# Single-residue changes in an antibody Fv against a WXG100 protein

The target is a WXG100 family type VII secretion target protein from Eubacteriales. Its site is a helical surface on which a lysine and several glutamates lie beside a patch of hydrophobic side chains.

Target sequence: MAQTVKIDTARLERDCSQFESGIRELEKCLQEMKESVEELHQSWEGPSHDTFVSNFNQSFEQMVQAGQSLTVYLESLRQSQRDYTGCEEQVRNLIQKL

Starting Fv: VH: QVQLQQSGADLVRPGASVKLSCTASGFTSTSRFSHWVKQRPEQGLEWIGRINTRSGGTKYAPKFQDKATLTADTSSNTAYLQLSSLTSEDTAVYYCGRRSFLLSWGQGTTLTVSS VL: DIVMTQSQKLMSTSVGDRVSITCKASQIVYSDIAWYQQKPGQSPKPLIYLVSFRATGVPDRFTGSGSGTDFTLTINNVQSDDLADYFCLQESPLRSTFGAGTKLELK

Here is the predicted structure of the unmutated complex.
């Protein structure tokens, strides 16, 4: 049976689009951070540099993994939205045949 | 985004030197490194090295340290790959690339070294 | 240097299949992994960077995964246009290295 749920699908789509834009900005920041650290690496050497590079790589990987998780979550939300929209259309089509 | 235009195909003799160019246009403020990649016919990709186009600092793969010289001209947004003492092993397509993870590639320059 | 090994040099597939191409690093590589597609006579085309982020214009049937030393490019619902060579890359602060490539062909 179609489950017409009171969900503002237009609001959900706008929120998903804003979320996607935020993920893309995060990706750009990660690329810029990597280039900046690589530029610093060329001009800086020694034990303090090695420690910084190791700590940066660990933190950077965590941020990349967070971005990956956010991307998976967004894809799940969009699949749920498509499922709800499909169900609503099926119900609407059945009602109109009456 | 960055568009990369490489110099045209070249045919040279063994023992000579050649200088290949790669000119960037479009949005260039996000990329400080220019990379070069070699691909022989029916072969894989080999990273040659990179140059920081602002400082001139370079890194090379060990295989290419005595073969390749990377330079850049900031005023023309052009990076150069010079190959010396050419042999038949240097016959390949040479690509330039910009941005982390080589997200922009040139069209490639075919170099043929033939006696 | 870090050696990137693509153990499968040739893979045969059919349209509609799911294919996984692997790349193994000789030491732990953080998130500095990218994947490229190359067709004859063309420049390599970026597909994936930072292990799993798709480059601009890449369909979502291309996915990347992995960590440590083991990384995978997965192509869902293979299409004839996906028949190409695929290369992985690691991009360390010192030097970058490519895998030797995997050719994907139609059965």
């Amino acid at each position: 049976m179609a489950q017409t749920v009171k969900i503002d699908t237009a609001r959900l789509e706008r929120d998903c689009s804003q979320f996607e834009s935020g993920i893309r900005e995060l990706e750009k920041c990660l690329q810029e951070m990597k280039e900046s650290v690589e530029e610093l690496h060329q001009s800086w050497e020694g034990p303090s540099h090695d420690t910084f590079v190791s700590n940066f790589n660990q933190s950077f990987e965590q941020m990349v993994q967070a971005g990956q998780s956010l991307t998976v979550y967004l894809e799940s939300l969009r699949q749920s939205q498509r499922d709800y929209t499909g169900c609503e259309e099926q119900v609407r089509n059945l009602i109109q045949k009456l | 985004q960055v568009q990369l235009q490489q110099s045209g195909a070249d045919l040279v003799r063994p023992g000579a030197s050649v200088k290949l160019s790669c000119t960037a246009s479009g949005f260039t403020s996000t990329s400080r490194f220019s990379h070069w990649v070699k691909q022989r016919p029916e072969q894989g990709l080999e990273w040659i090295g990179r140059i920081n186009t602002r400082s001139g600092g370079t890194k090379y793969a060990p295989k290419f340290q005595d073969k390749a010289t990377l330079t850049a001209d900031t005023s023309s947004n052009t990076a150069y790959l010079q190959l010396s003492s050419l042999t038949s092993e240097d016959t390949a397509v040479y690509y330039c690339g910009r941005r982390s993870f080589l997200l922009s590639w040139g069209q490639g320059t075919t170099l043929t070294v033939s006696s | 240097d870090i050696v990137m090994t693509q153990s499968q040099k040739l893979m045969s597939t059919s349209v509609g299949d799911r294919v996984s191409i692997t790349c193994k690093a000789s030491q732990i590589v953080y998130s500095d992994i990218a994947w490229y597609q190359q067709k004859p006579g063309q420049s390599p085309k970026p597909l994936i960077y930072l292990v799993s982020f798709r480059a601009t214009g890449v369909p979502d049937r291309f996915t990347g995964s992995g960590s440590g030393t083991d990384f995978t490019l997965t192509i869902n619902n293979v299409q004839s246009d996906d028949l190409a060579d695929y290369f992985c890359l690691q991009e360390s602060p010192l030097r970058s290295t490519f895998g030797a490539g995997t050719k994907l062909e139609l059965k």

All structures and binding outcomes here are computed predictions, and none has been tested by experiment. Binder residues are marked VH or VL and numbered sequentially along each chain, not by an antibody scheme; unmarked residues belong to the target. Each mutant makes one change to the parent sequence, the best design at that point, and is compared with it.

## The CDR-H2 edge and the VL framework

VH Arg54Lys leaves the modelled likelihood of binding about where it was. Neither the arginine nor the lysine holds a consistent contact with the target from this CDR-H2 position, and the positive charge is conserved. The parent sequence stays as it is.

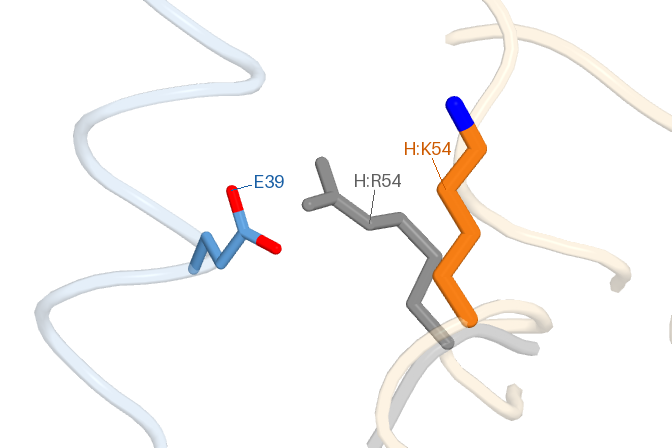
VH Arg54Lys is shown with target Glu39, with the old side chain in gray, the new one in orange and the target in blue. In every panel, a dashed line is a polar contact in that particular model; the text goes by what most predictions agree on, which may be fewer bonds.

The framework mutant VL Tyr49Val is, by the model, about as likely to bind as its parent. A hydrogen bond from the tyrosine to Glu27 gives way to nonpolar contact with the same residue, and VL Leu50 now reaches Leu30. That hydrogen bond appears dispensable, but the change brings no advantage and is not kept.

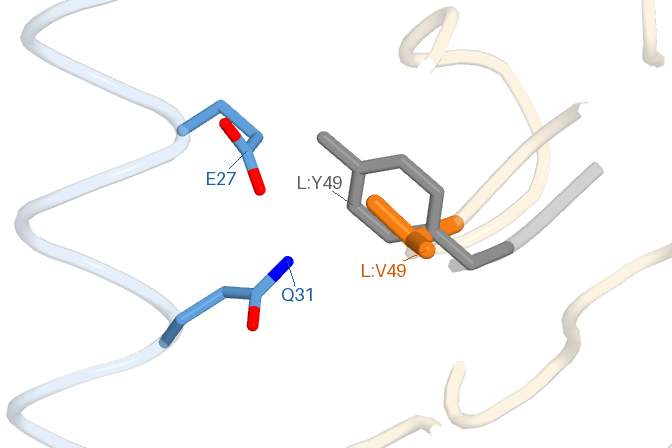
VL Tyr49Val is shown with target Glu27 and Gln31.

## CDR-L1 and CDR-L3

With VL Asp32Asn, the model finds the Fv more likely to bind. The CDR-L1 aspartate forms a salt bridge with Lys34, whereas the asparagine holds that lysine through a hydrogen bond. VL Glu91 also settles against Lys34, and VL Leu50 against Leu30. On so acidic a surface, shedding a negative charge may be worth more than the salt bridge. This mutant becomes the parent sequence.

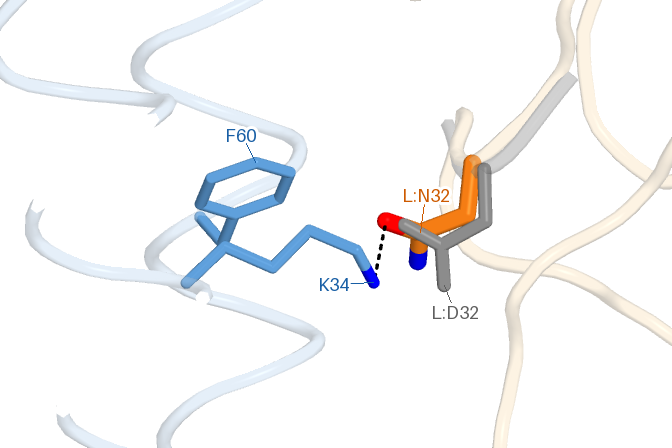
VL Asp32Asn appears alongside target Lys34 and Phe60.

VL Pro93Asn, in CDR-L3, raises the predicted likelihood of binding and is carried forward. The proline only grazes Glu38, and the asparagine just brushes Val53 and Asn57, so direct contact explains little. Elsewhere, VL Leu94 gains contact with Glu38 and VH Ser100 with Lys34. Removing the proline's backbone constraint may let the loop seat better.

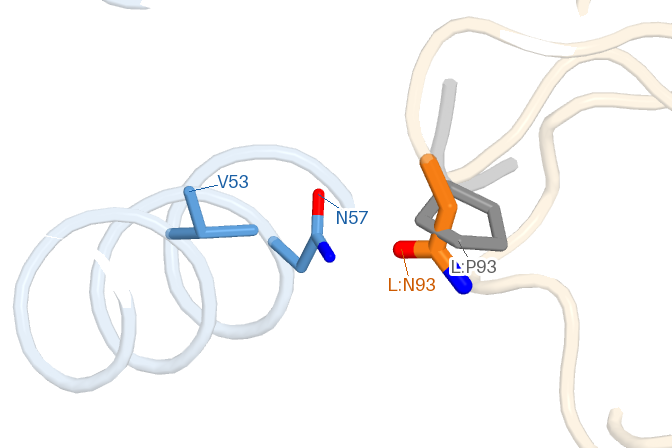
VL Pro93Asn is drawn with target Val53 and Asn57.

VL Leu94Asn is far less likely to bind, by the model, and is discarded. The leucine rests against Glu38, His41 and Gln42, while the asparagine keeps only a glancing contact with Gln42 and the Fv docks differently. A small polar side chain at this CDR-L3 position may favor another arrangement of the loop.

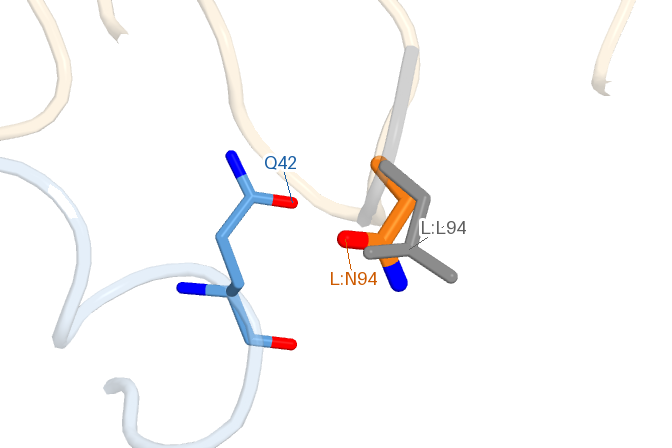
VL Leu94Asn is shown with target Gln42, with the parent superimposed on the mutant.

For VL Leu94Ile, predicted binding is essentially unchanged. The isoleucine only skims His41, giving up most of the leucine's contact, while the backbone of VL Ser92 gains a hydrogen bond to Asn57. Hydrophobic character may therefore matter more here than the leucine's particular contacts. The parent sequence keeps leucine.

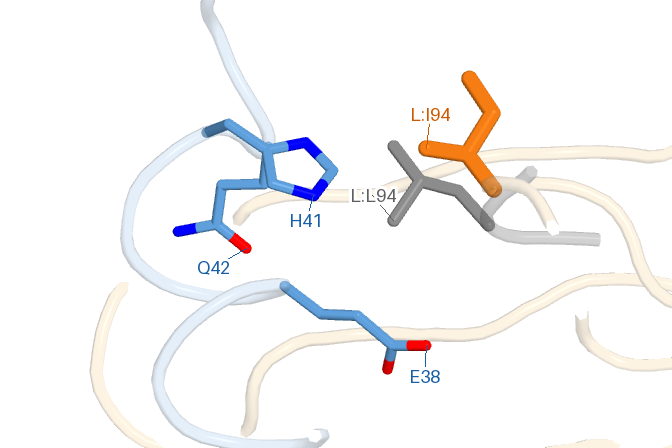
VL Leu94Ile appears with target Glu38, His41 and Gln42.

## Loops facing the glutamate-rich helix

The model rates VH Arg99Gly, in CDR-H3, about as likely to bind as the parent sequence. The arginine hydrogen-bonds to Gln31 in this parent, and the glycine makes only faint contact with Glu35. Since the whole side chain can go without clear cost, that bond probably contributes little. The change is not adopted.

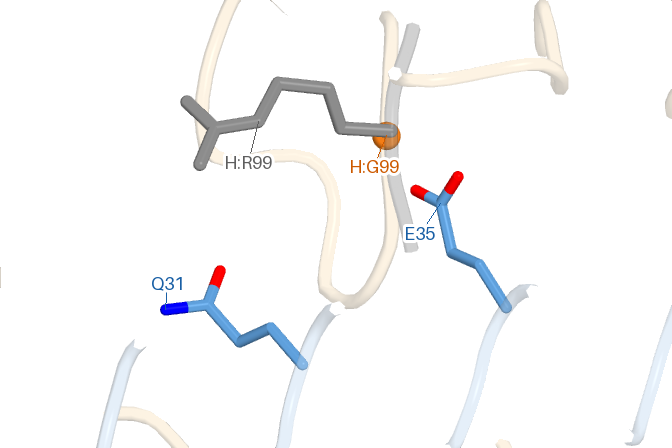
VH Arg99Gly is drawn with target Gln31 and Glu35.

VL Leu94Val makes binding neither more nor less likely in the model, and leucine again stays. Contact with Glu38, His41 and Gln42 shrinks to a light touch on His41 and His49, while VH Phe33 and VH Ser100 gain hydrogen bonds to Glu35. As with isoleucine, a nonpolar side chain seems sufficient even when it meets little of the target.

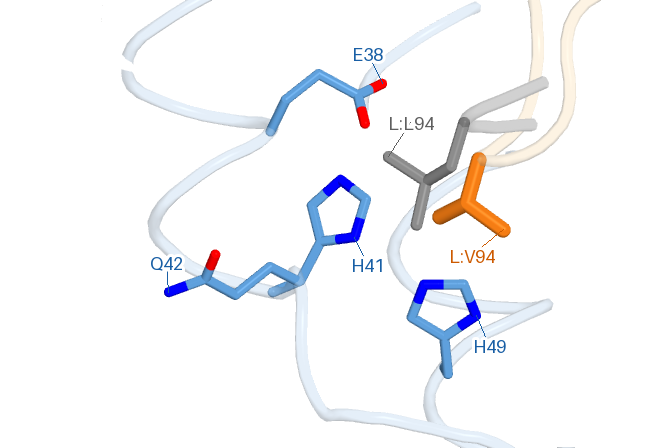
VL Leu94Val is shown with target Glu38, His41, Gln42 and His49.

In CDR-H2, VH Arg50Lys has no clear effect on the predicted chance of binding. Both side chains form a salt bridge with Glu38, which suggests that either positive group can serve this glutamate. The arginine is retained.

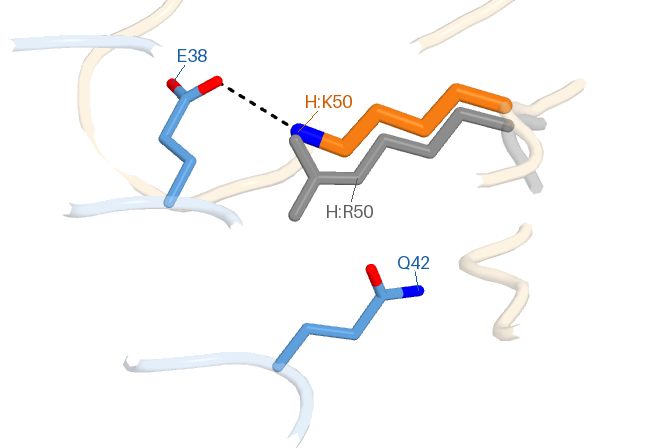
VH Arg50Lys appears with target Glu38 and Gln42.

## CDR-L2 and CDR-H3

VL Leu50Glu makes the Fv much less likely to bind, by the model. The CDR-L2 leucine lies against Phe60 and Val64 in the hydrophobic patch. The mutant cannot be placed reliably on the target, so its contacts are unknown, but burying a carboxylate against these nonpolar residues would plausibly be costly. The change is dropped.

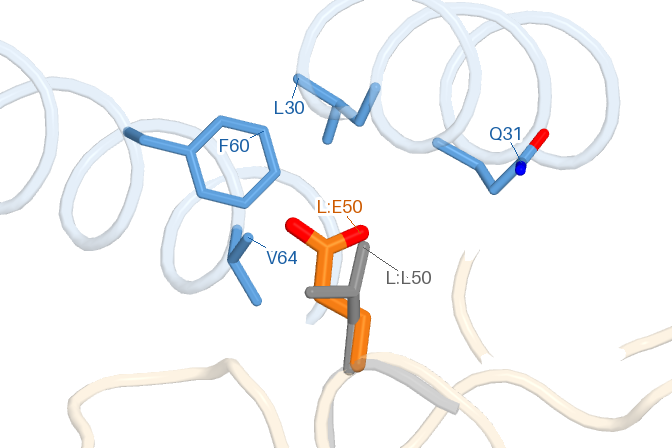
VL Leu50Glu is overlaid on the parent's pose with target Leu30, Gln31, Phe60 and Val64.

The predicted likelihood of binding falls sharply with VH Ser100Pro. This CDR-H3 serine hydrogen-bonds to the side chain and backbone of Gln31, lies against Lys34 and Glu35, and bonds to Glu35 through its own backbone. No dependable docking emerges for the mutant. Proline has neither a hydroxyl nor a backbone NH and may also distort the loop. Serine stays.

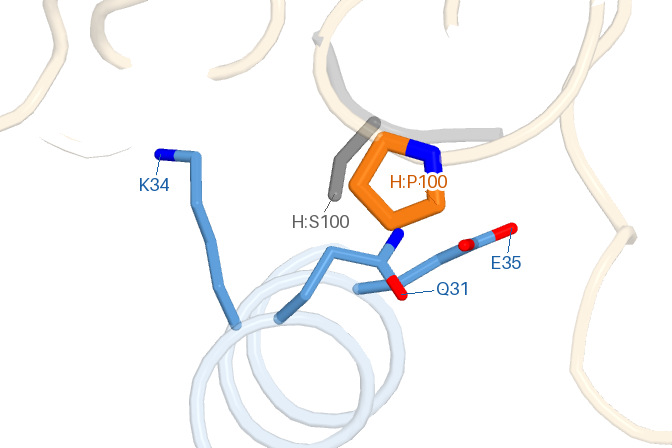
VH Ser100Pro is overlaid on the parent's pose with target Gln31, Lys34 and Glu35.

VH Ser100Leu is less likely to bind than the parent, according to the model, and is set aside. The leucine still contacts Lys34 and Glu35 but makes none of the serine's hydrogen bonds, and VH Arg32 and VH Phe33 lose their packing against Glu39. Nonpolar bulk seems a poor substitute for a small hydrogen-bonding residue here.

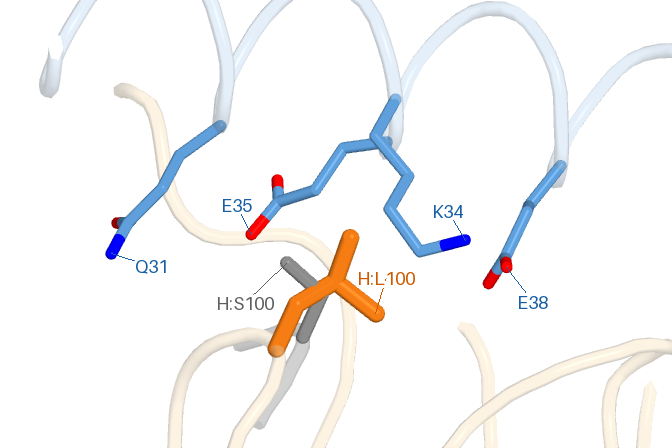
VH Ser100Leu is shown with target Gln31, Lys34, Glu35 and Glu38.

## Around Glu38, Glu39 and Gln42

VH Ser55Ile leaves the Fv about equally likely to bind in the model. The CDR-H2 serine has no persistent partner on the target, whereas the isoleucine leans on Glu39. Nonpolar contact with a charged residue may be worth little, and the change is not carried forward.

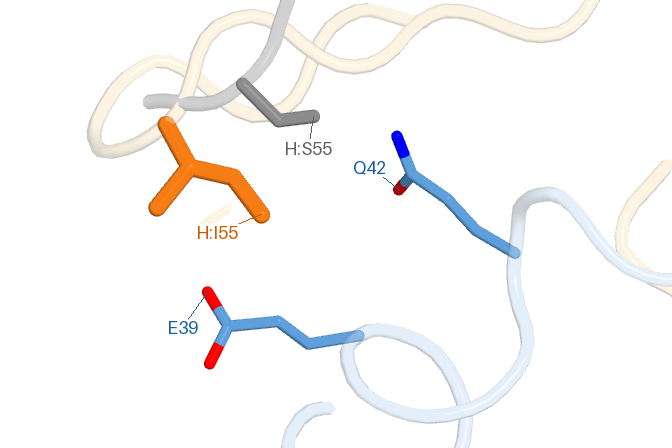
VH Ser55Ile is drawn with target Glu39 and Gln42.

By the model, VL Glu91His is more likely to bind, and it becomes the parent sequence. This CDR-L3 position keeps its backbone hydrogen bond to Lys34 and trades packing against that lysine for a hydrogen bond to Glu38. The glutamate lies close to Glu38 in the starting design, so histidine plausibly replaces a repulsion with a favorable contact. VH Arg99 also gains a salt bridge to Glu35, and VH Lys59 a hydrogen bond to the Gln42 backbone.

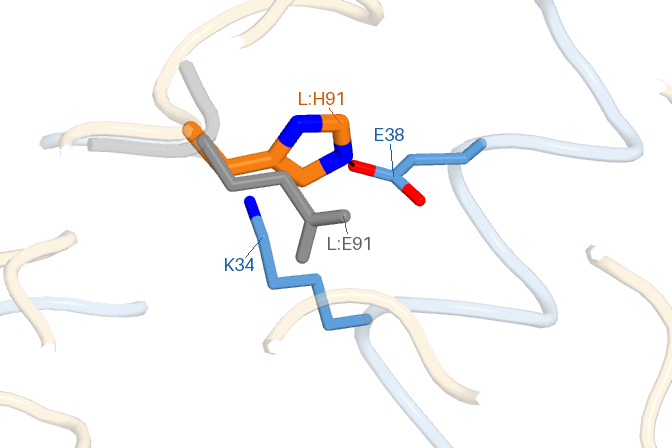
VL Glu91His appears with target Lys34 and Glu38.

VH Phe33Leu lowers the modelled likelihood of binding. The CDR-H1 phenylalanine spreads across Glu35, Glu38 and Glu39, while the leucine only grazes Glu35, Glu38 and Gln42, and the neighboring VH Arg32 loses its hydrogen bond to Ser36. The broad ring probably covers the aliphatic parts of the glutamates better than leucine can. Phenylalanine is kept.

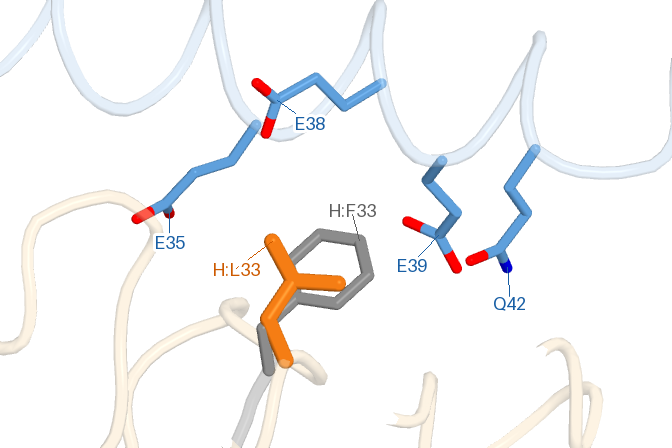
VH Phe33Leu is shown with target Glu35, Glu38, Glu39 and Gln42.

With VH Asn52Ser in CDR-H2, the predicted chance of binding holds steady. The serine preserves the hydrogen bond to Glu39 but not the contact with Gln42. Glu39 loses salt bridges to VH Arg32 and VH Arg54 and gains a hydrogen bond from VH Ser55, suggesting that this polar network can rearrange at little cost. The parent sequence is unchanged.

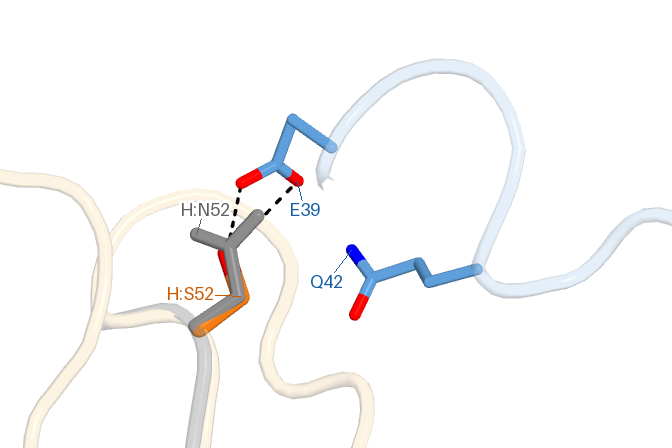
VH Asn52Ser is drawn with target Glu39 and Gln42.

## CDR-L3 and CDR-H3 near Lys34

VL Leu94Tyr is, in the model, no more or less likely to bind than its parent. The tyrosine keeps contact with Glu38 and His41, leaves Gln42 and extends to Lys34 and Val53. The wider reach may be offset by lost hydrogen bonds, including those from VH Ser100 to Glu38 and VL Asn32 to Asn57. Leucine remains.

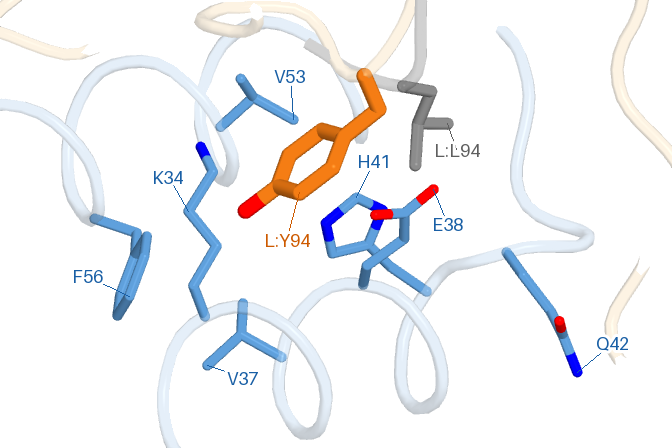
VL Leu94Tyr appears with target residues including Lys34, Glu38, His41, Gln42 and Val53.

The model makes VH Ser100Arg far less likely to bind, and the change is rejected. In this parent the serine hydrogen-bonds to Glu38 and, through its backbone, to Glu35. The mutant's placement is too uncertain to assign contacts. Although arginine complements the nearby charges, it is probably too large, consistent with proline and leucine also failing to replace the serine.

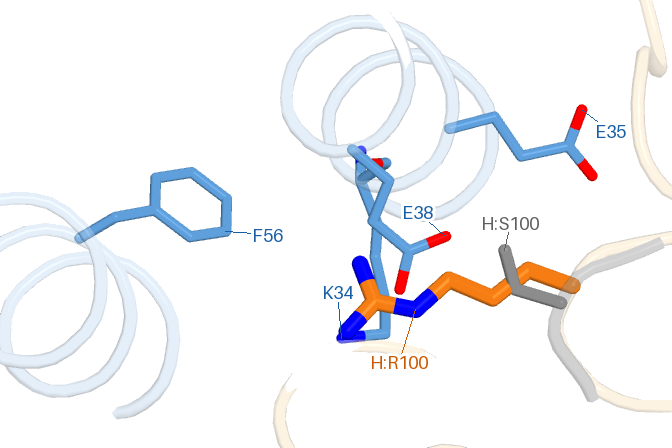
VH Ser100Arg is overlaid on the parent's pose with target Lys34, Glu35, Glu38 and Phe56.

## The whole interface

The best design carries VL Asp32Asn, VL Pro93Asn and VL Glu91His, with VH unchanged. By the model it is far more likely to bind than the starting Fv, although confidence in its predicted interface is only moderate.

Final Fv: VH: QVQLQQSGADLVRPGASVKLSCTASGFTSTSRFSHWVKQRPEQGLEWIGRINTRSGGTKYAPKFQDKATLTADTSSNTAYLQLSSLTSEDTAVYYCGRRSFLLSWGQGTTLTVSS VL: DIVMTQSQKLMSTSVGDRVSITCKASQIVYSNIAWYQQKPGQSPKPLIYLVSFRATGVPDRFTGSGSGTDFTLTINNVQSDDLADYFCLQHSNLRSTFGAGTKLELK

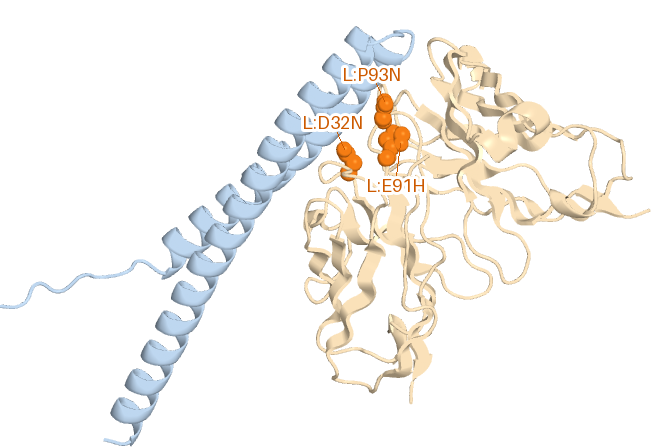
The final complex is shown with the target in pale blue, the binder in pale orange and the side chains that differ from the start as orange spheres.

The predictions favor a binder that meets the acidic stretch from Glu32 to Glu39 with basic and neutral polar groups. VH Arg32, VH Arg54 and VH Arg99 supply salt bridges in the final design, though none is shown to be essential. Near Lys34 and Glu38, the hydrogen-bonding VL Asn32 and VL His91 are preferred to acidic residues, and VL Asn93 is preferred to proline in CDR-L3.

The modelled interface also relies on a small hydrogen-bonding side chain at VH Ser100, an aromatic ring at VH Phe33 across the glutamates, and a nonpolar residue at VL Leu50 against Phe60 and Val64. VL Leu94 can give way to aliphatic or aromatic side chains of varied size. The predictions argue against carboxylates facing Glu38 or the hydrophobic patch, proline or bulk in place of VH Ser100, loss of the VH Phe33 ring, and a small polar amide in place of VL Leu94.